Student: A glutamate in a loop of our target, a HicB family protein from Bacillota, faces the nanobody, with strands and a helix completing the site.

The target sequence is: MMKLFYPAVFEKEEDGRYFVYFPDIEGCNTQGDTIDQAYEMAFDALGLVLSHYKDNNIEIPTPSEPKSIELSDNQVAVIVQFDMLEYQKKYESKAVKKTLTIPSWLNELAIEQNINFSQVLQDALMNKVNM

The starting nanobody is: QVQLQESGGGLVQPGGSLRLSCAASGFTFPTAAMSWVRQAPGEGREWVSTILATPGTTYYADSVKGRFTIARDNVKNTLYLLMDSLKSDDTAVYYCARRGSGRGPRAYWGQGTQVTVSS

This is the structural model for those sequences.
């Protein structure tokens, strides 16, 4: 599972808000009213754009060294993580069908208890993948 | 040298509609991600929308989602912003933007087009 760390430039605007862009990733812009909100928005924007790169077999840009980024007095570099699995869980929710086999005795008990098979499977897979 | 020219702004009443255009030259437009950014007088910049190089992949700021549509024409090298249900809070200068390497000046922004929503 690949995690990459990209510098984002947080530029404080005249009204106190932050405008955010990623030097290495064209079109990956956002903003926030506070630095905390701006970070959350940057995390989401980075995930969206890089997931698009992966889905279309576009080479993921190599992160720049934070020290190599020229900053003005109203700018700061903030490191933002990209984790492909975490983004896919958040933004790629398209359901797929899977055909599976389970013991008949288990099937009958699960139906009796009105168990949602899909939800149980998803929860179990989420735990296995995150481990 | 990147050149971006916005047009289509104007005065409109609340609830009205406008279509902004951005003519692009000086780079390979079809392979570039493009954005709209706006700035009201005395305020900071606000990102509005981005369209990625692959058709159909767009995303929007929450403040405009459902009302604005970003589109591109890779044959004409033109970026569009279709604005519906305009509100007074949408009053701003609108810029189309491309950040190349992302390390230089704002050379990849146009001069902007004014949108005024008069209540």
């Amino acid at each position: 599972m690949m995690k990459l760390f990209y510098p984002a430039v947080f530029e404080k605007e005249e009204d106190g808000r932050y405008f955010v862009y990623f030097p290495d990733i064209e079109g990956c812009n956002t903003q926030g009213d506070t630095i905390d909100q701006a970070y959350e928005m940057a995390f989401d924007a980075l995930g969206l754009v890089l997931s698009h790169y992966k889905d279309n077999n576009i080479e993921i840009p190599t992160p720049s060294e934070p020290k190599s980024i020229e900053l003005s007095d109203n700018q700061v570099a903030v490191i933002v993580q990209f984790d492909m699995l975490e983004y896919q869980k958040k933004y790629e929710s398209k359901a797929v069908k899977k055909t599976l086999t389970i013991p008949s005795w288990l099937n009958e008990l699960a139906i009796e208890q009105n168990i949602n098979f899909s939800q149980v499977l998803q929860d179990a897979l989420m735990n296995k993948v995150n481990m | 040298q990147v050149q971006l020219q916005e047009s289509g702004g104007g005065l409109v009443q609340p609830g009205g509609s406008l279509r902004l255009s951005c003519a692009a030259s000086g780079f390979t437009f079809p392979t570039a991600a493009m954005s709209w950014v706006r700035q009201a007088p005395g305020e900071g910049r606000e990102w509005v929308s981005t369209i990625l190089a692959t058709p159909g992949t767009t995303y929007y700021a929450d403040s405009v989602k459902g009302r604005f549509t970003i589109a591109r024409d890779n044959v004409k090298n033109t970026l569009y912003l279709l604005m519906d249900s305009l509100k007074s809070d949408d009053t701003a200068v609108y810029y189309c933007a491309r950040r190349g390497s992302g390390r230089g000046p704002r050379a990849y922004w146009g001069q902007g087009t004014q949108v005024t929503v008069s209540s």

How do we judge a mutation here?

Tutor: Every structure and outcome comes from comparing computer-predicted interfaces, and none is measured. Each step mutates the best design so far, the template, and is compared with it. Numbering is sequential along each chain, not an antibody scheme.

Student: What does T57G+S101A+R103K do?

Tutor: It is predicted to improve binding, and becomes the template. In CDR3, K103 makes a backbone hydrogen bond to target E11, whereas the arginine only grazed target P23; position 101 stays marginal. In CDR2, glycine gives up threonine's packing on target H52, and binder Y59 shifts from target G27 and V49 onto that histidine. Binder T54 also reaches target I58. No single mutation can take the credit.

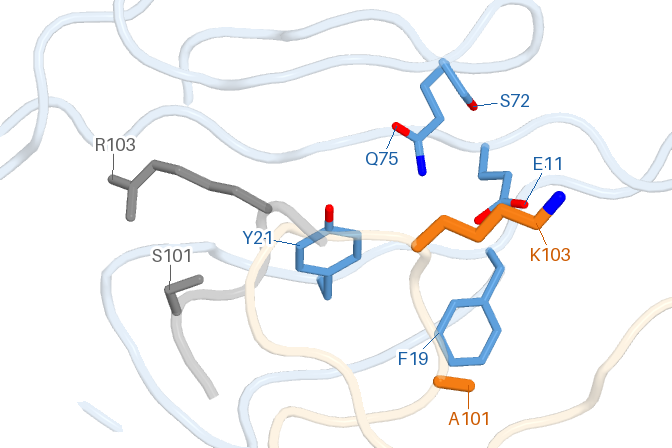
R103K and S101A near target E11, F19 and Y21, with the old binder laid onto the new pose, old side chains gray, new ones orange and target residues blue. In every panel, a dashed line is a polar contact in that particular model; only those that persist from model to model count as bonds in the text.

Student: And A33L, in CDR1?

Tutor: That design is far less likely to bind, by the model. Alanine rests against the loop glutamate, target E26, while leucine yields no reliable arrangement of the complex. Perhaps there is room only for a small side chain.

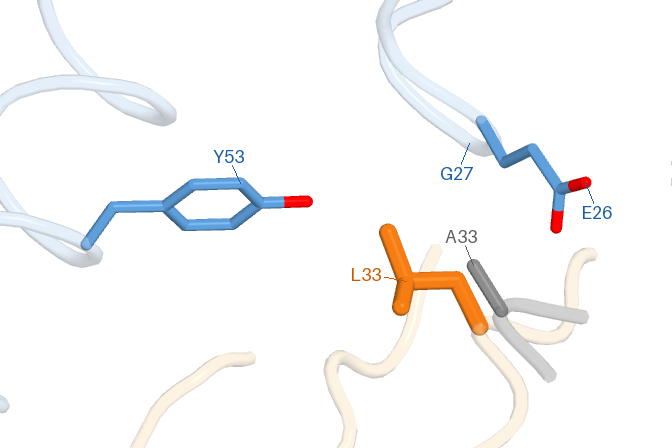
A33L beside target E26, G27 and Y53.

Student: What about G104W, in CDR3?

Tutor: It is predicted to strengthen binding greatly, and joins the template. Glycine's backbone hydrogen bond to target Y21 gives way to a hydrogen bond and packing with target E70, plausible for a broad ring carrying an NH donor. Contacts shift elsewhere too: binder R45 gains a backbone bond to target Q31, binder L52 meets target G27, and Y59 returns from target H52 to V49. The benefit may therefore extend beyond the ring.

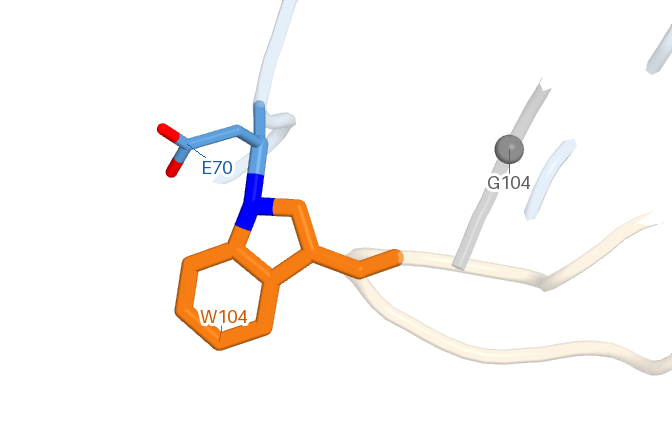
G104W with target E70, the old binder laid onto the new pose.

Student: How does R98N fare?

Tutor: It is expected to reduce affinity sharply. This CDR3 arginine forms a salt bridge with target E26, whereas asparagine finds no lasting contact, presumably because it is short and uncharged. Neighbouring R99 also loses its packing on target Y21.

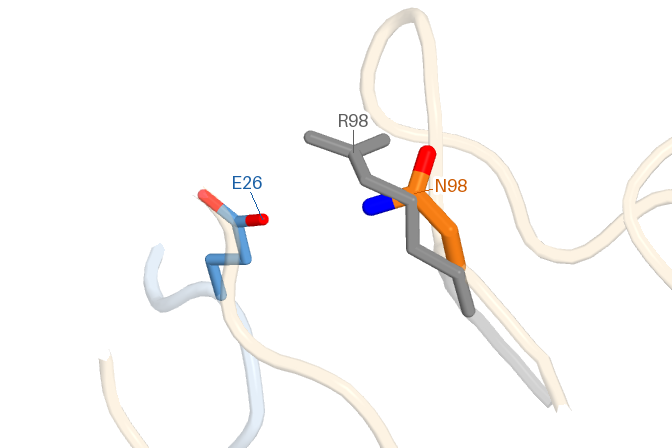
R98N with target E26.

Student: What happens with T54S, in CDR2?

Tutor: Binding is predicted to weaken greatly. Threonine hydrogen-bonds to target H52 and nestles against H52, N56 and I58. Serine holds none of these, although binder P55 picks up N56. Both residues have a hydroxyl, so threonine's methyl probably provides packing and helps orient it.

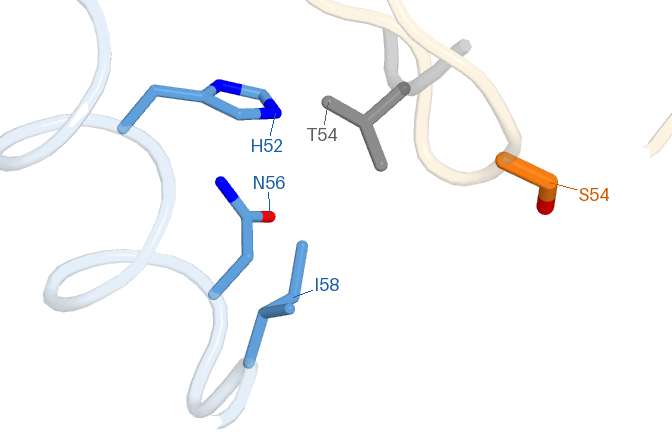
T54S with target H52, N56 and I58.

Student: And P105V?

Tutor: This one is predicted to impair binding. The CDR3 proline lies against target Y21 and P23, and valine has no stable contact. A new salt bridge from binder E46 to target R17 does not make up for it. Proline's ring may both supply a surface and restrain the loop.

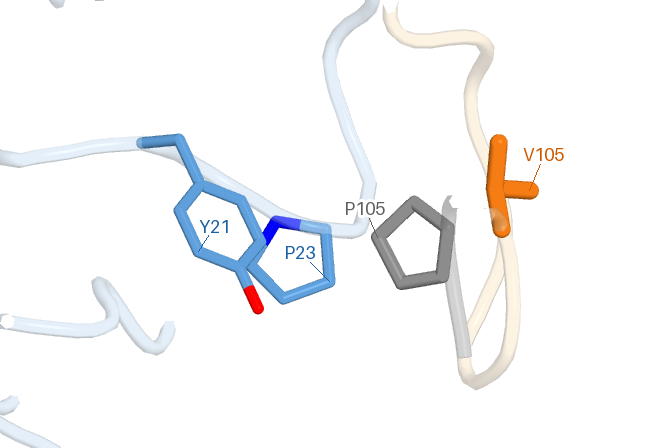
P105V with target Y21 and P23.

Student: What does Y59Q do?

Tutor: By the model, it makes the nanobody less likely to bind. The CDR2 tyrosine hydrogen-bonds to the backbone of target G27 and N29 while leaning on L48 and V49 in the helix. Glutamine only brushes this patch. It can form hydrogen bonds, but seems to lack the reach and nonpolar surface for the job.

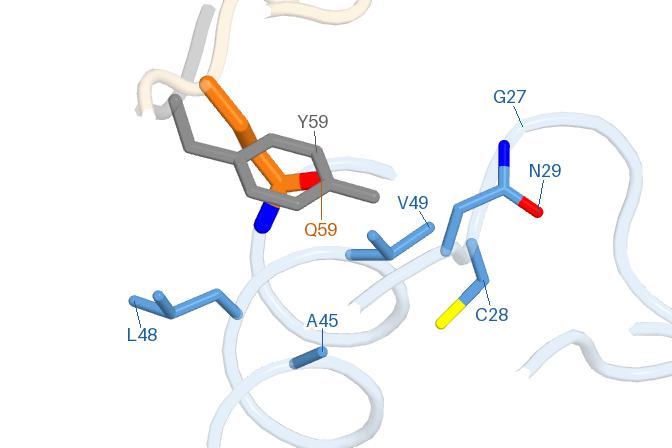
Y59Q with target G27, N29, A45, L48 and V49.

Student: How about G57Y?

Tutor: It is predicted to diminish binding severely. Glycine hardly meets target H52, while tyrosine presses on both L48 and H52, but binder T54 loses its hydrogen bond to the histidine. The added bulk apparently disturbs a more useful interaction next door.

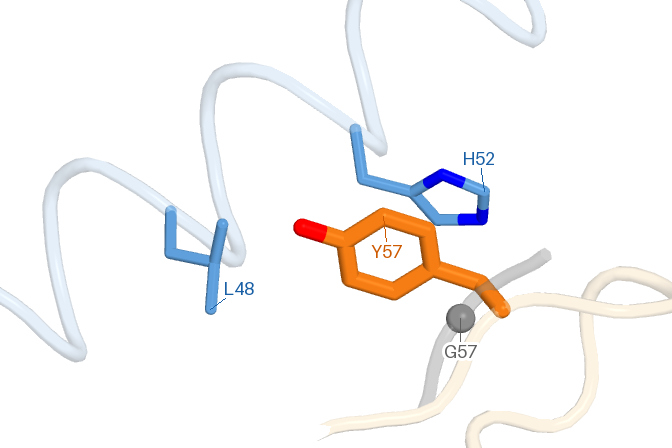
G57Y with target L48 and H52.

Student: And A101N, in CDR3?

Tutor: Expected affinity falls steeply. Alanine skims target P23, D24 and E26, and asparagine settles on nothing. Binder L52 also loses target G27, and W104 its packing on target E70. Alanine's faint contacts hardly explain so large an effect; a bigger, polar residue may shift the loop.

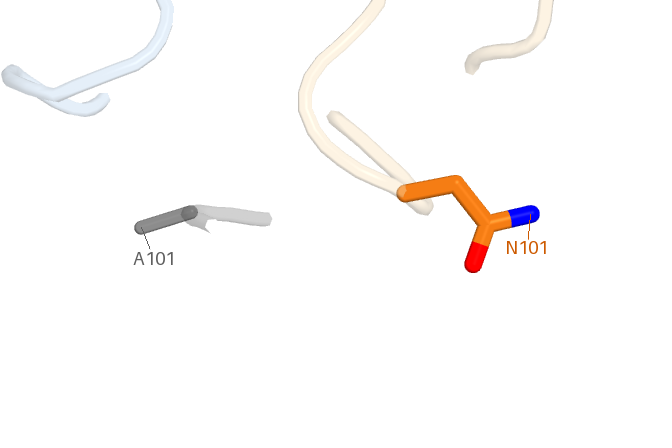
A101N, the old binder laid onto the new pose, with no target residue near enough to draw.

Student: What comes of Y59L+R98W+K103Y?

Tutor: Together they are predicted to impair binding greatly. L59 touches target A45 and V49 but lacks tyrosine's bonds to the backbone. W98 hydrogen-bonds to target E26 without the charge for a salt bridge, and Y103 loses lysine's contact with target S68. Binder G102 also loses its backbone bond to target P23. The blame cannot be divided among the mutations.

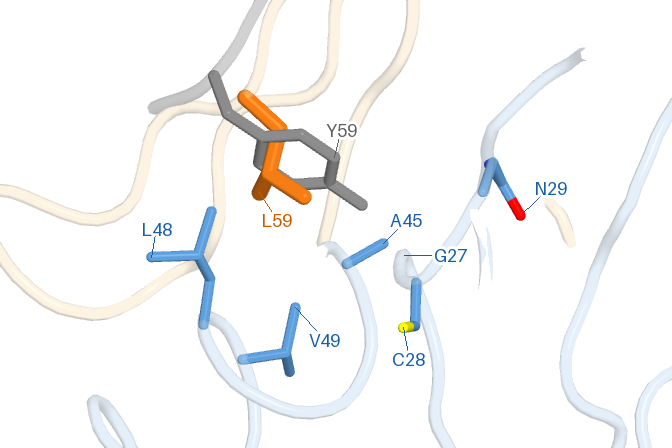
Y59L with target G27, N29, A45, L48 and V49.

Student: What about G102S?

Tutor: The model makes it much less likely to bind. The backbone hydrogen bond with target P23 survives, so the local contact does not explain this. Elsewhere, R45 loses its bond to target Q31, and L52 and W104 lose packing on target G27 and E70, respectively. Glycine may permit a CDR3 shape that serine resists.

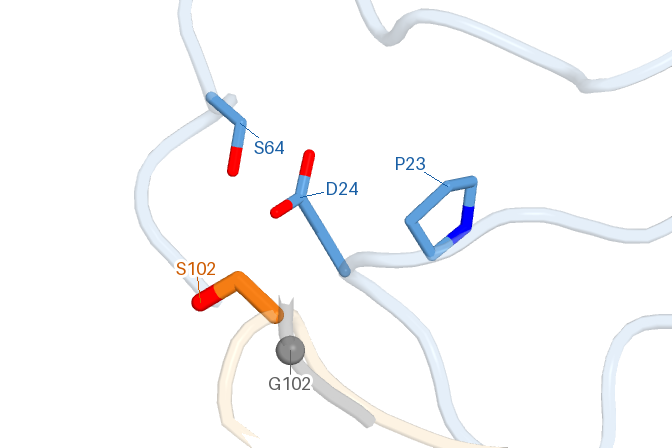
G102S with target P23, D24 and S64.

Student: And T54I?

Tutor: Predicted binding is about unchanged, so the template keeps threonine. Isoleucine loses the side-chain hydrogen bond to target H52 but retains the packing and adds target Y53, while binder G56 makes a backbone bond to H52. Threonine and isoleucine both branch at the beta carbon and serine does not, suggesting that shape matters more here than the hydroxyl.

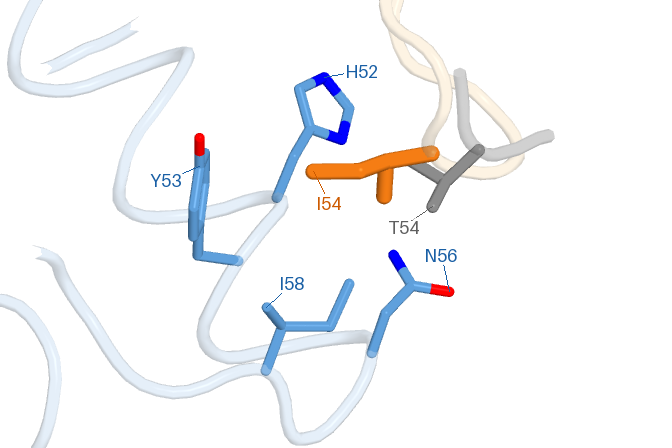
T54I with target H52, Y53, N56 and I58.

Student: How does L52F fare, in CDR2?

Tutor: It is predicted to weaken binding markedly. Leucine fits against target G27, V49 and H52; phenylalanine keeps the helix contacts but loses G27. In the framework, R45 loses its bond to target Q31 and W47 its packing on target T30. The larger, rigid ring may nudge the whole nanobody out of position.

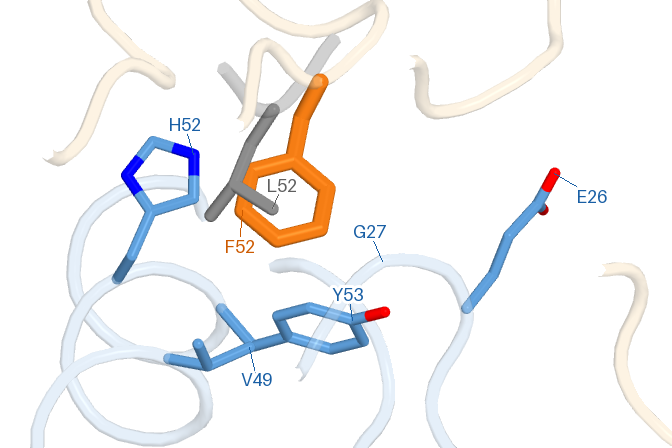
L52F with target G27, V49 and H52.

Student: What does G57Q+G102L+W104R do?

Tutor: That combination is far less likely to bind, by the model. No dependable complex emerges, so there are no new contacts to read. It replaces the glycine near target H52, the glycine bonded to target P23 and the tryptophan on target E70. Earlier steps make each a suspect, but this one cannot separate them.

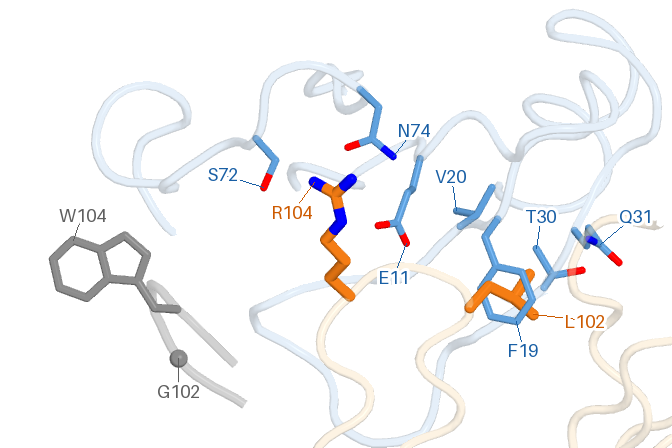
G102L and W104R, the variant laid onto the earlier design's pose, with target residues including E11, F19, Q31 and S72.

Student: And L52F+T54I+G100V?

Tutor: It is expected to reduce affinity greatly. F52 now touches target G27 and V49 but loses H52, while I54 rests on target H52 and I58 without threonine's hydrogen bond or N56 contact. V100, like glycine, scarcely reaches the target. L52F alone carries a large predicted penalty and could suffice, leaving valine's effect unknown.

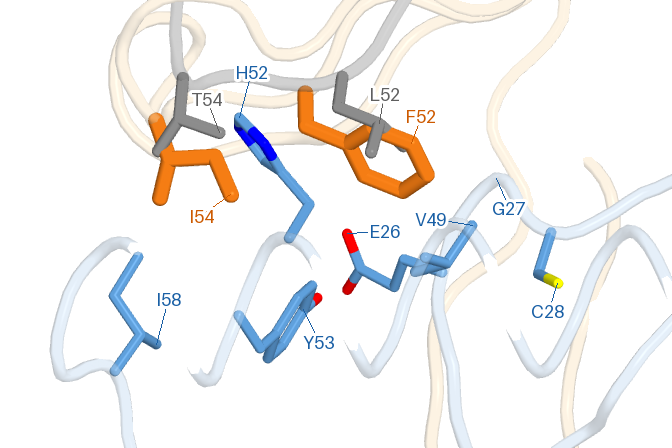
L52F and T54I with target G27, V49, H52 and I58.

Student: What about G100P?

Tutor: It is predicted to boost binding, and enters the template. Proline, like glycine, only grazes target E26, and nothing changes elsewhere, so contacts do not explain the gain. Proline restricts the backbone and might hold CDR3 in a suitable shape.

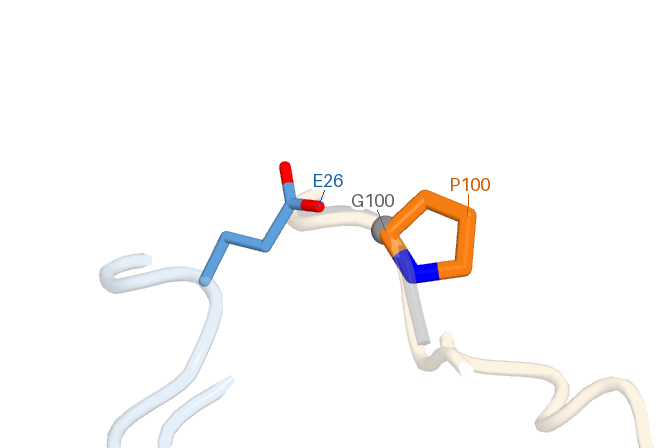
G100P with target E26.

Student: How does Y59F+R99L+K103R turn out?

Tutor: It is predicted to diminish binding. F59 lies against target L48, V49 and H52, but has no hydroxyl to bond with the backbone of G27 and N29. L99 trades target Y21 for F19 and N29, and R103 trades target S68 for a salt bridge with E26. Binder R45, L52 and T54 lose contacts too. The new salt bridge does not rescue the set, though individual effects are unresolved.

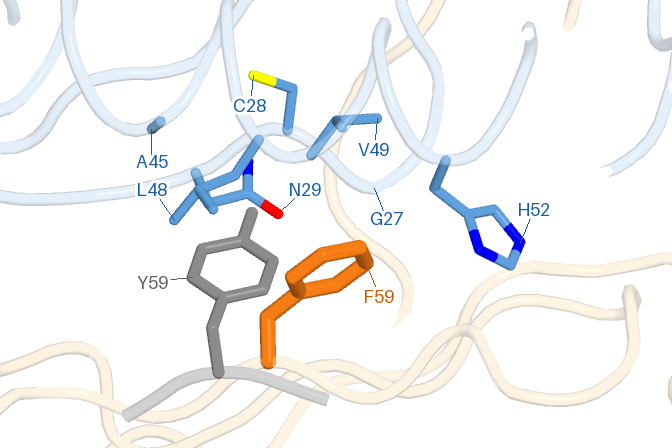
Y59F with target G27, N29, L48, V49 and H52.

Student: Which design is best overall?

Tutor: The one carrying T57G+G100P+S101A+R103K+G104W, which has a confidently modelled interface and is predicted to bind far better than the start.

Its sequence is: QVQLQESGGGLVQPGGSLRLSCAASGFTFPTAAMSWVRQAPGEGREWVSTILATPGGTYYADSVKGRFTIARDNVKNTLYLLMDSLKSDDTAVYYCARRPAGKWPRAYWGQGTQVTVSS

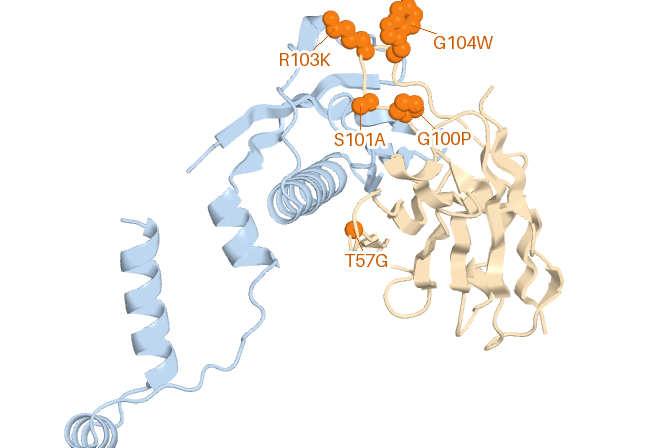
The whole final complex, with the target pale blue, the binder pale orange and side chains that differ from the start as orange spheres.

Student: So what does this target want from a binder?

Tutor: At the target's loop, the predictions favor a positive R98 paired with target E26, and a small A33 beside it. Along the helix, they favor leucine at binder position 52, a beta-branched threonine or isoleucine at 54, and tyrosine at 59, whose ring meets the helix while its hydroxyl reaches target backbone. Framework V37, G44, R45 and W47 cover the strand region, with R45 pairing with target E11 and E13, although no step tests those positions.

In CDR3, the predictions favor tryptophan at 104, prolines at 100 and 105, alanine at 101 and glycine at 102. Loop shape may matter as much as touch here, since W104's contact with target E70 is not among the firm contacts of the final model. They disfavor extra bulk at binder positions 33, 52, 57, 101 and 102, trimming 54 to serine, swapping Y59 for glutamine and giving up the salt bridge at 98.